The starting design is a 69-residue, three-helix minibinder set against a PadR-type transcription regulator from Actinomycetota.

Target sequence: MRADHLTQLRKGALELAVLALLDRAPSYGFEIVEGLAGLSGLEATTGTIYPLLTRLKNSGLVGTTWRESPKGPPRKYYTLSDAGRTELADQAAAWRQVVAAMDTLLREESR

Starting design: SMFERIRAYATDELLERAIREFRAIMRGAREEAREEGIEDDGTGGLSAEDREEFFLALFADIVLLAHEQ

Computed backbone of the complex, before any changes:
Amino acid sequence: MRADHLTQLRKGALELAVLALLDRAPSYGFEIVEGLAGLSGLEATTGTIYPLLTRLKNSGLVGTTWRESPKGPPRKYYTLSDAGRTELADQAAAWRQVVAAMDTLLREESR
Amino acid sequence: SMFERIRAYATDELLERAIREFRAIMRGAREEAREEGIEDDGTGGLSAEDREEFFLALFADIVLLAHEQ
């Protein structure tokens, strides 16, 4: 399988994926990378995720807090803000619209 | 400081790894900014505060992973 097909198609969807993960639960950076690793076509590296998280914080879409750990260092958790939930809903709706349009186009020969 | 709190759990090697990874990521972010026409002043478009928070988050995660052994 040529992995670059999935990589090309997923371009622009990583922000939506991160917002969706954070809607489920607050998470820290490595946890977000790991959460995407099990989703074919959405895998991302720390090199992509950490700058993305910083941009989302600066845009007001996520908040951050340091949480204490019983036996280790504090960890920075990212949480979805109210503005982030609105943006997630908007991006998800746009995504669903694109998917429906492509499904229609790709299925027209097989009806 | 938050750096000192994280540093207390880390070896010199983990700190050096965090610095190397941070620098590599900042190089990639600068390249992306240039491709989009954003002026690059060596910061990747991030304030000093954002760079510090980014580094500390990365460093803490690297140290956390080492402690899960």
């Amino acid at each position: 399988m040529r992995a670059d097909h999935l990589t090309q198609l997923r371009k622009g969807a990583l922000e939506l994926a991160v917002l969706a993960l954070l809607d489920r639960a607050p998470s820290y950076g490595f946890e977000i990378v790991e959460g995407l690793a099990g989703l074919s076509g959405l895998e991302a590296t720390t090199g992509t995720i950490y700058p993305l998280l910083t941009r989302l914080k600066n845009s007001g879409l996520v908040g951050t807090t340091w949480r204490e750990s019983p036996k280790g260092p504090p960890r920075k958790y990212y949480t979805l803000s109210d503005a982030g939930r609105t943006e997630l809903a908007d991006q998800a709706a746009a995504w669903r619209q694109v998917v429906a349009a492509m499904d229609t186009l790709l299925r027209e020969e097989s009806r | 400081s938050m750096f000192e709190r994280i540093r207390a759990y880390a070896t010199d090697e983990l700190l050096e790894r965090a610095i190397r990874e941070f620098r590599a990521i900042m190089r990639g972010a600068r390249e992306e900014a240039r491709e989009e026409g954003i002026e690059d002043d060596g910061t990747g478009g991030l304030s000093a505060e954002d760079r510090e928070e980014f580094f500390l988050a990365l460093f803490a995660d690297i140290v956390l992973l080492a402690h899960e052994q």

All structures and effects described here are computed predictions, plausible but untested by experiment.

Helix 3 of the binder supplies most of the interface, lying across target F30, Y50, T54 and W66. Along it, binder D61 hydrogen-bonds to target Y50 and the backbone of G29 and F30, while binder D50 and E53 pair with target lysines. Helix 1 covers target W66 and the loop from G72 to P74, and helix 2 rests its I25 against target G47 and P51.

## Step 1: D61Y

Tyrosine replaces binder D61, which hydrogen-bonds to target G29, F30 and Y50. Computed binding goes down, and the starting design stays. The ring touches target F30 and T46 but makes none of those bonds, and binder E53 loses its salt bridge to target K57. A compact carboxylate probably suits these donors better than a bulky ring.

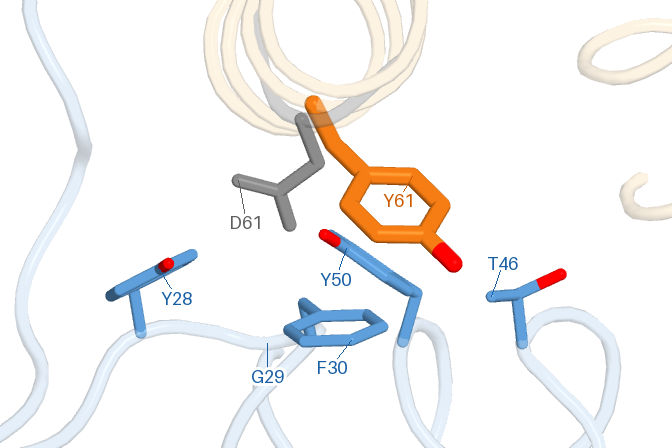
D61Y near target G29, F30, T46 and Y50, with the old side chain gray, the new one orange and target residues blue. The close-ups each come from a single predicted structure, whose polar contacts are dashed; a bond that most other predictions lack is treated as absent in the text.

## Step 2: L65A

Binder L65, which leans on target F30 from helix 3, is shortened to alanine. Predicted affinity rises, and the mutation is kept. Alanine still reaches F30, and binder D61 gains a salt bridge to target R75. Binder L64 shifts from target Y28 to G72 and P73, while binder Y9 loses its hydrogen bond to G72. A smaller side chain may let the helix settle more favorably.

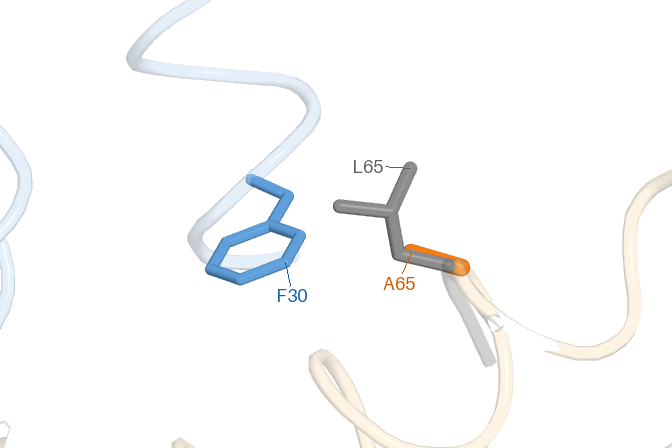
L65A beside target F30.

## Step 3: A65S

The new alanine against target F30 becomes serine. Computed binding holds level, so alanine remains. Serine keeps the same contact, suggesting that small size matters more here than the presence or absence of a hydroxyl.

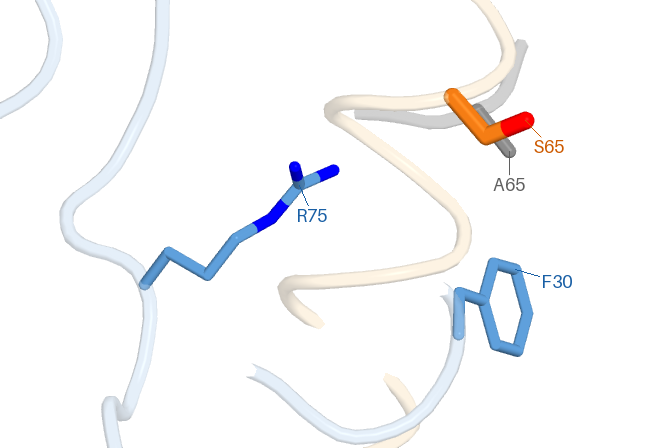
A65S with target F30 and R75.

## Step 4: L64W

On helix 3, binder L64 lies against target G72, P73 and R75. Changing it to tryptophan leaves predicted affinity about the same, and leucine stays. The indole also reaches target S69 and K71, and hydrogen bonds form from binder W64 and Y9 to the backbone of this loop. The cost of accommodating the ring may offset its wider contact.

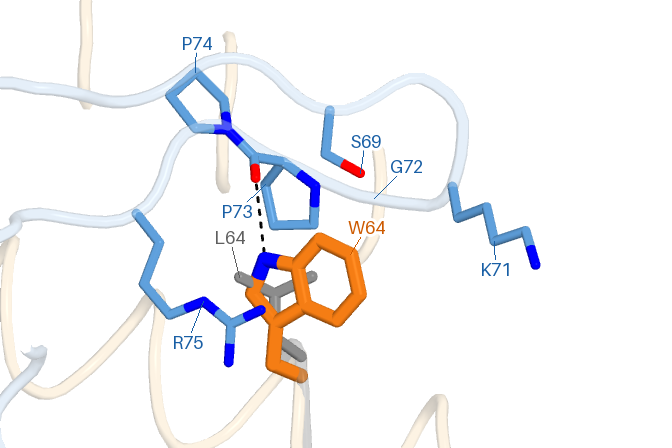
L64W with target S69 and the stretch from K71 to R75.

## Step 5: I62M

Methionine takes the place of binder I62, a helix 3 neighbor of target F30. The variant performs much like the best design so far in silico and is set aside. Methionine also meets F30, apparently an equivalent hydrophobic contact. Target R75 gains a hydrogen bond from the backbone of binder D61 but loses a salt bridge with binder E68.

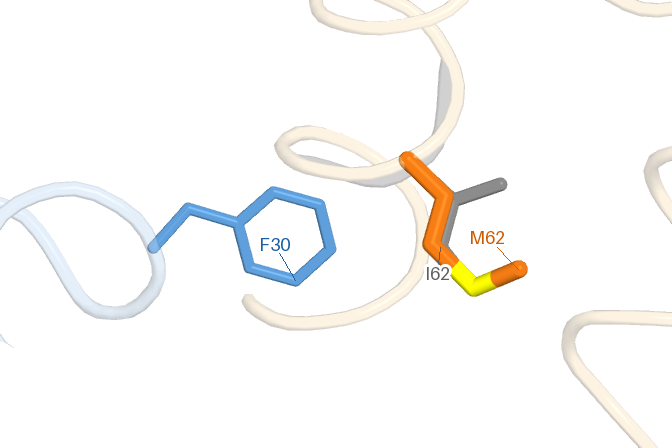
I62M next to target F30.

## Step 6: L64G

Binder L64, still against target G72, P73 and R75, is reduced to glycine. This is predicted to improve binding and is carried forward with L65A. Glycine only grazes P73 and R75, but binder A60 now meets target W66 and binder H67 meets target G72, while binder R5 leaves target P74. Glycine usually destabilizes a helix, so the benefit may come from letting its neighbors approach the target.

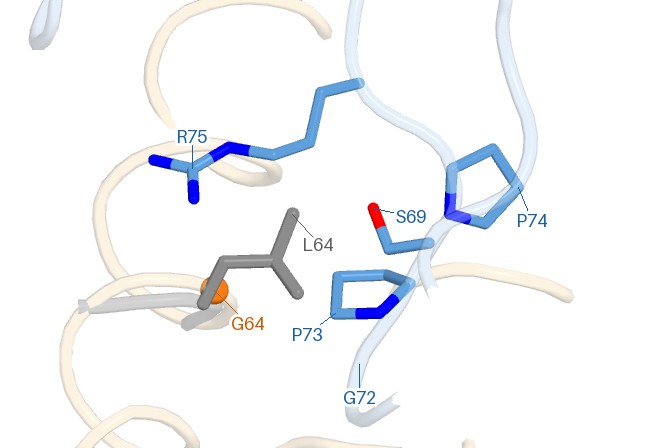
L64G with target S69, G72, P73, P74 and R75.

## Step 7: L56M

Binder L56 sits on target W66 from the middle of helix 3 and is changed to methionine. Predicted affinity hardly moves, and leucine is retained. Methionine covers the same ring, which seems to accept either aliphatic partner.

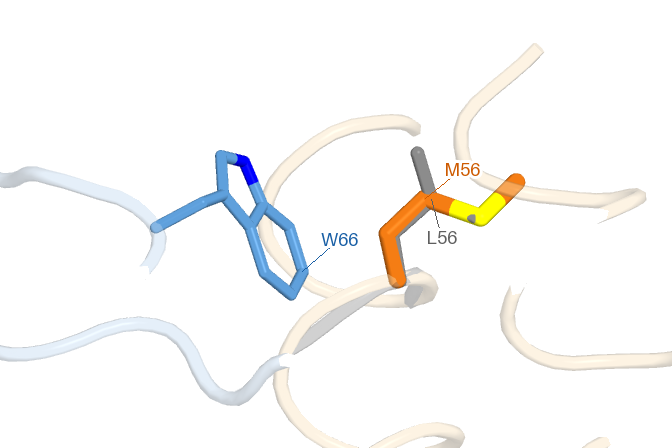
L56M against target W66.

## Step 8: E68W

Near the end of helix 3, binder E68 forms a salt bridge with target R75. With tryptophan in its place, the design underperforms in silico, so glutamate stays. The indole finds no lasting contact with the target. The likely cost is a charge pair given up with nothing in return.

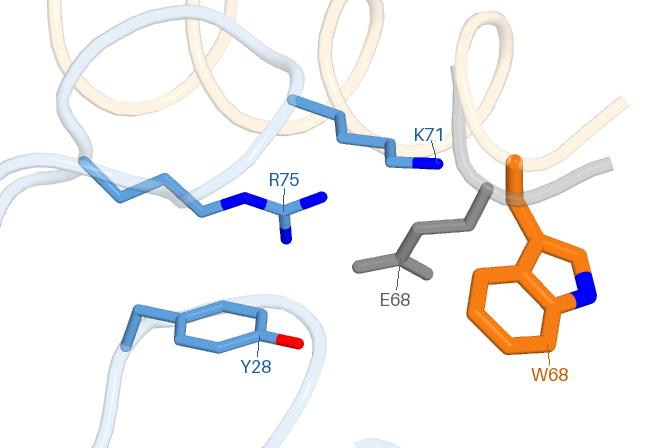
Binder mutation E68W near target Y28, K71 and R75.

## Step 9: F54I

Isoleucine replaces binder F54, whose ring extends from helix 3 to target Y50 and P51. Computed binding goes up, making L65A/L64G/F54I the best design so far. Isoleucine contacts target Y50 and T54; in addition, binder I25 reaches target Y50 and binder L58 reaches target F30. Removing the ring plausibly lets these hydrophobic residues fit together more closely.

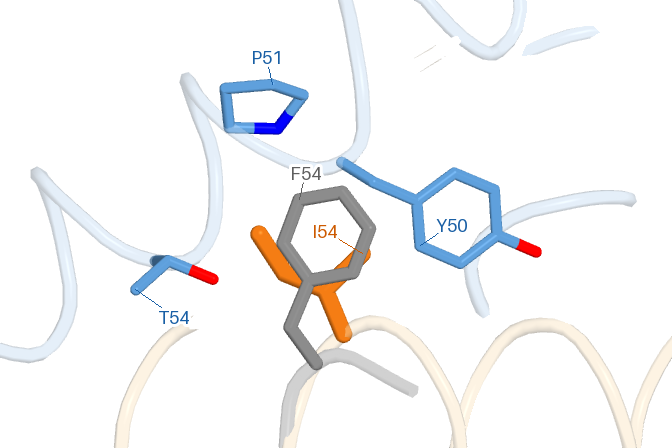
F54I among target Y50, P51 and T54.

## Step 10: I62M

Binder I62, still touching target F30, is again changed to methionine, now alongside L64G and F54I. Predicted affinity is essentially unchanged, and isoleucine stays. The F30 contact persists and binder E21 gains a hydrogen bond to target T46, but binder I25 and H67 lose contact with target Y50 and G72, respectively. These shifts may cancel out.

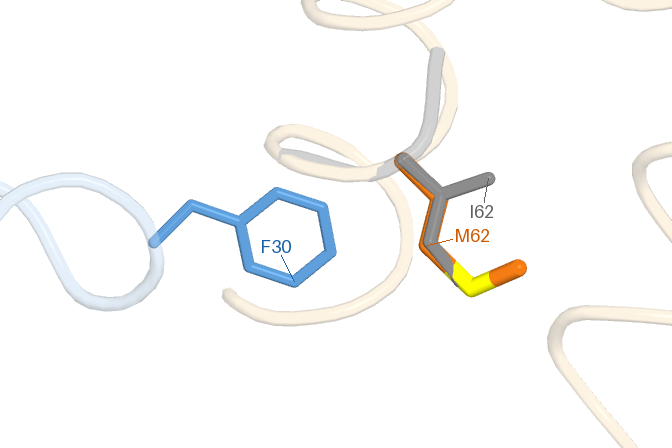
I62M and the ring of target F30.

## Step 11: M2F

At the start of helix 1, binder M2 touches target W66 and P74. Phenylalanine here makes no clear difference to computed binding and is not adopted. It keeps W66 but loses P74, and an aromatic partner for the tryptophan appears to offer no net advantage.

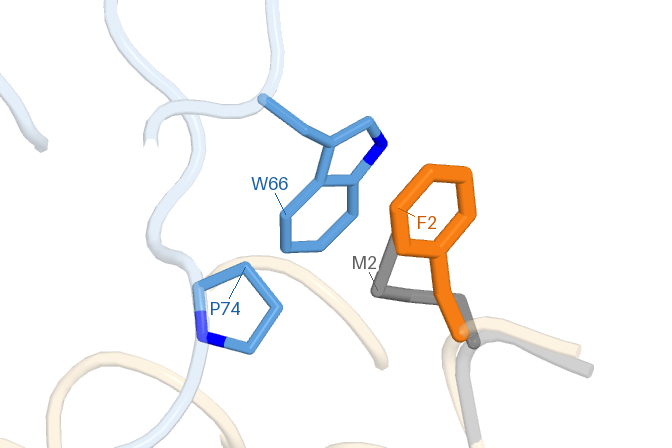
M2F with target W66 and P74.

## Step 12: D61R

Arginine replaces binder D61, which by now pairs with target R75 as well as hydrogen-bonding to target G29, F30 and Y50. Predicted affinity falls sharply, and aspartate is retained. Arginine merely rests against F30, with all those polar bonds gone, and binder L58 and I62 lose their contacts with the target's aromatic rings. A long, positive side chain probably both crowds the site and repels R75.

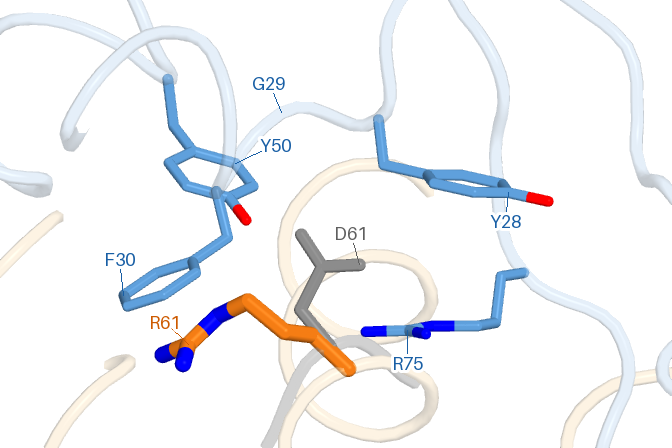
D61R among target Y28, G29, F30, Y50 and R75.

## Step 13: L58I

Binder L58 spans target F30 and Y50 from helix 3 and is swapped for its isomer, isoleucine. The two are about even in silico, so leucine remains. Both rings stay in contact, suggesting that the position of the branch matters little.

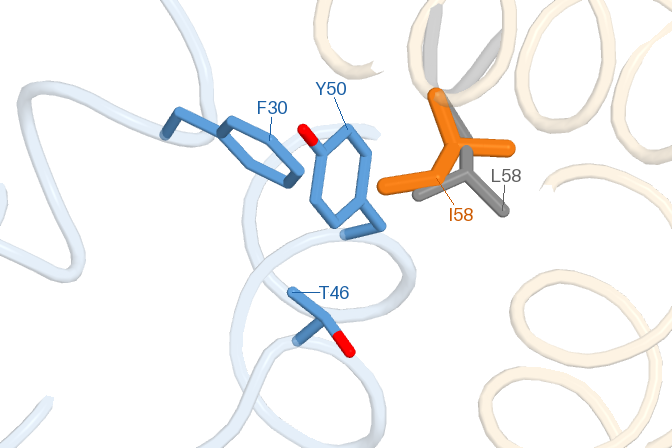
L58I near target F30, T46 and Y50.

## Step 14: Y9R

Binder Y9, on helix 1, lies over target G72 and P73 and becomes arginine. Computed binding stays much as it was, and the mutation is dropped. Arginine preserves those contacts and hydrogen-bonds to the backbone of target K71 and G72, but binder H67 loses its own bond to K71. The loop may simply be trading partners.

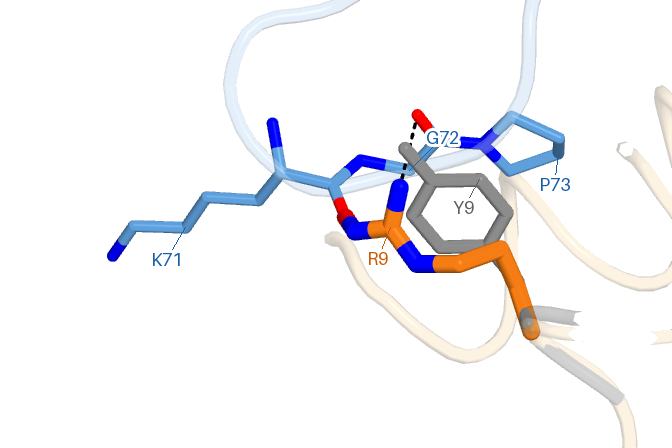
Y9R along target K71, G72 and P73.

## Step 15: L46I

In the loop before helix 3, binder L46 only brushes target P51 and T54. Isoleucine is predicted neither to improve nor to impair binding and is not kept. It has no consistent target contact, and binder L58 slips off target F30. Position 46 seems to contribute little directly.

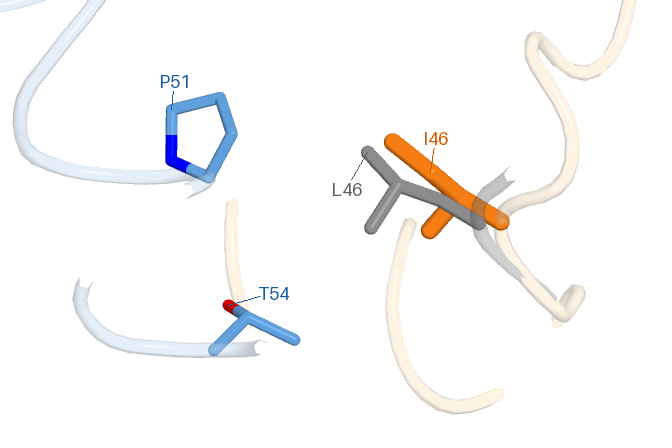
L46I with target P51 and T54.

## Step 16: M2K

Lysine is placed at binder M2, the helix 1 contact for target W66 and P74. Predicted affinity is similar, and methionine stays. Lysine touches W66, presumably through its aliphatic stem, but not P74, and binder L58 loses target F30. The charge may be tolerated because it can point into solvent.

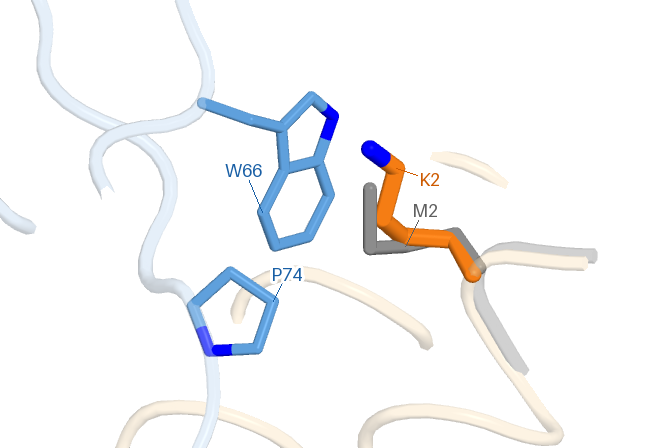
M2K beside target W66 and P74.

## Step 17: M2L

The same methionine, against target W66 and P74, is changed to leucine. There is no real shift in computed binding, and the best design so far stands. Like phenylalanine and lysine, leucine retains only W66, so the P74 contact looks dispensable.

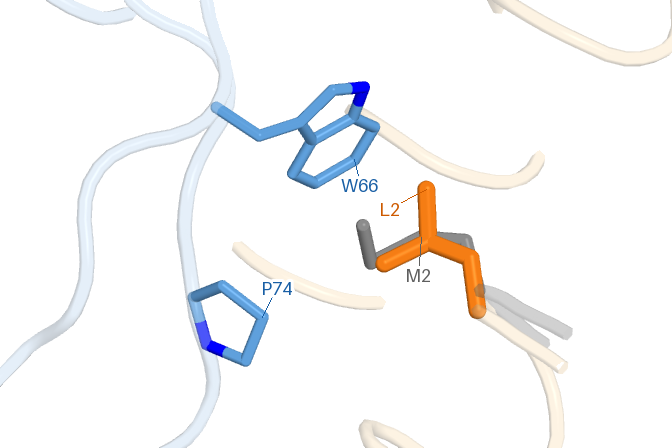
M2L near target W66 and P74.

## Step 18: E53H

Binder E53, on helix 3, forms a salt bridge with target K57 and is replaced by histidine. The variant roughly ties in silico and is not carried forward. Histidine hydrogen-bonds to target T54 and Y78 and nestles against them, K57 and K76. These contacts may just compensate for the lost charge pair.

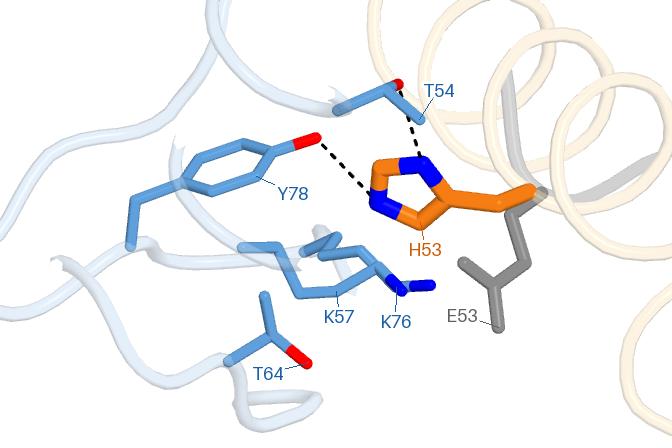
E53H among target T54, K57, K76 and Y78.

## Step 19: L58Y

Tyrosine replaces binder L58 against target F30 and Y50. Predicted affinity holds steady, so leucine is kept. Tyrosine touches both rings and extends to target T46, while binder I25 loses target Y50. The site apparently has room for a ring, at some expense to a neighbor.

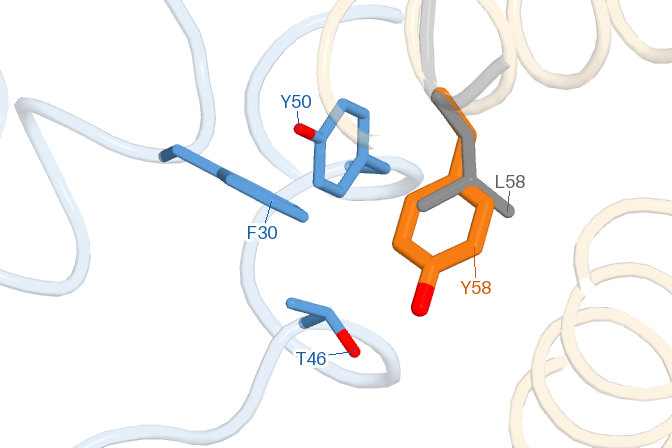
L58Y with target F30, T46 and Y50.

## The resulting design and the target's preferences

The best design overall is F54I/L64G/L65A, whose predicted affinity is far above that of the starting design.

Final sequence: SMFERIRAYATDELLERAIREFRAIMRGAREEAREEGIEDDGTGGLSAEDREEIFLALFADIVGAAHEQ

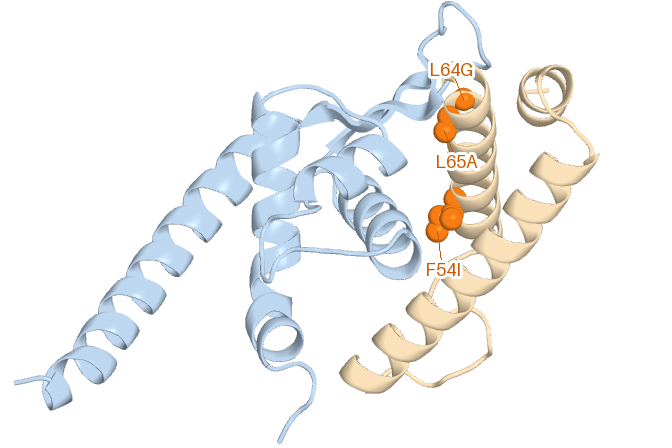
The final complex, with the target pale blue, the binder pale orange and the mutated positions of F54I/L64G/L65A as orange spheres.

The predictions favor, above all, an aspartate at binder position 61, where it engages target Y50, R75 and the backbone of G29 and F30. Tyrosine here is predicted to impair binding, and arginine much more so. Glutamate at binder position 68, also paired with target R75, is preferred over tryptophan.

Around this polar anchor, the predictions favor modest side chains: alanine or serine at binder position 65, glycine at 64, and isoleucine rather than phenylalanine at 54. Hydrophobic residues at binder positions 25, 58 and 62 cover target F30 and Y50, while 6, 56 and 60 cover target W66. Of these, 56, 58 and 62 accept the other hydrophobic side chains tried, and positions 2, 9, 46 and 53 also tolerate their substitutions without gain.

The things to avoid are bulk or positive charge at position 61, giving up an acidic partner of target R75 with nothing in exchange, and leucine at 64 or 65, where it probably keeps helix 3 from settling against the target.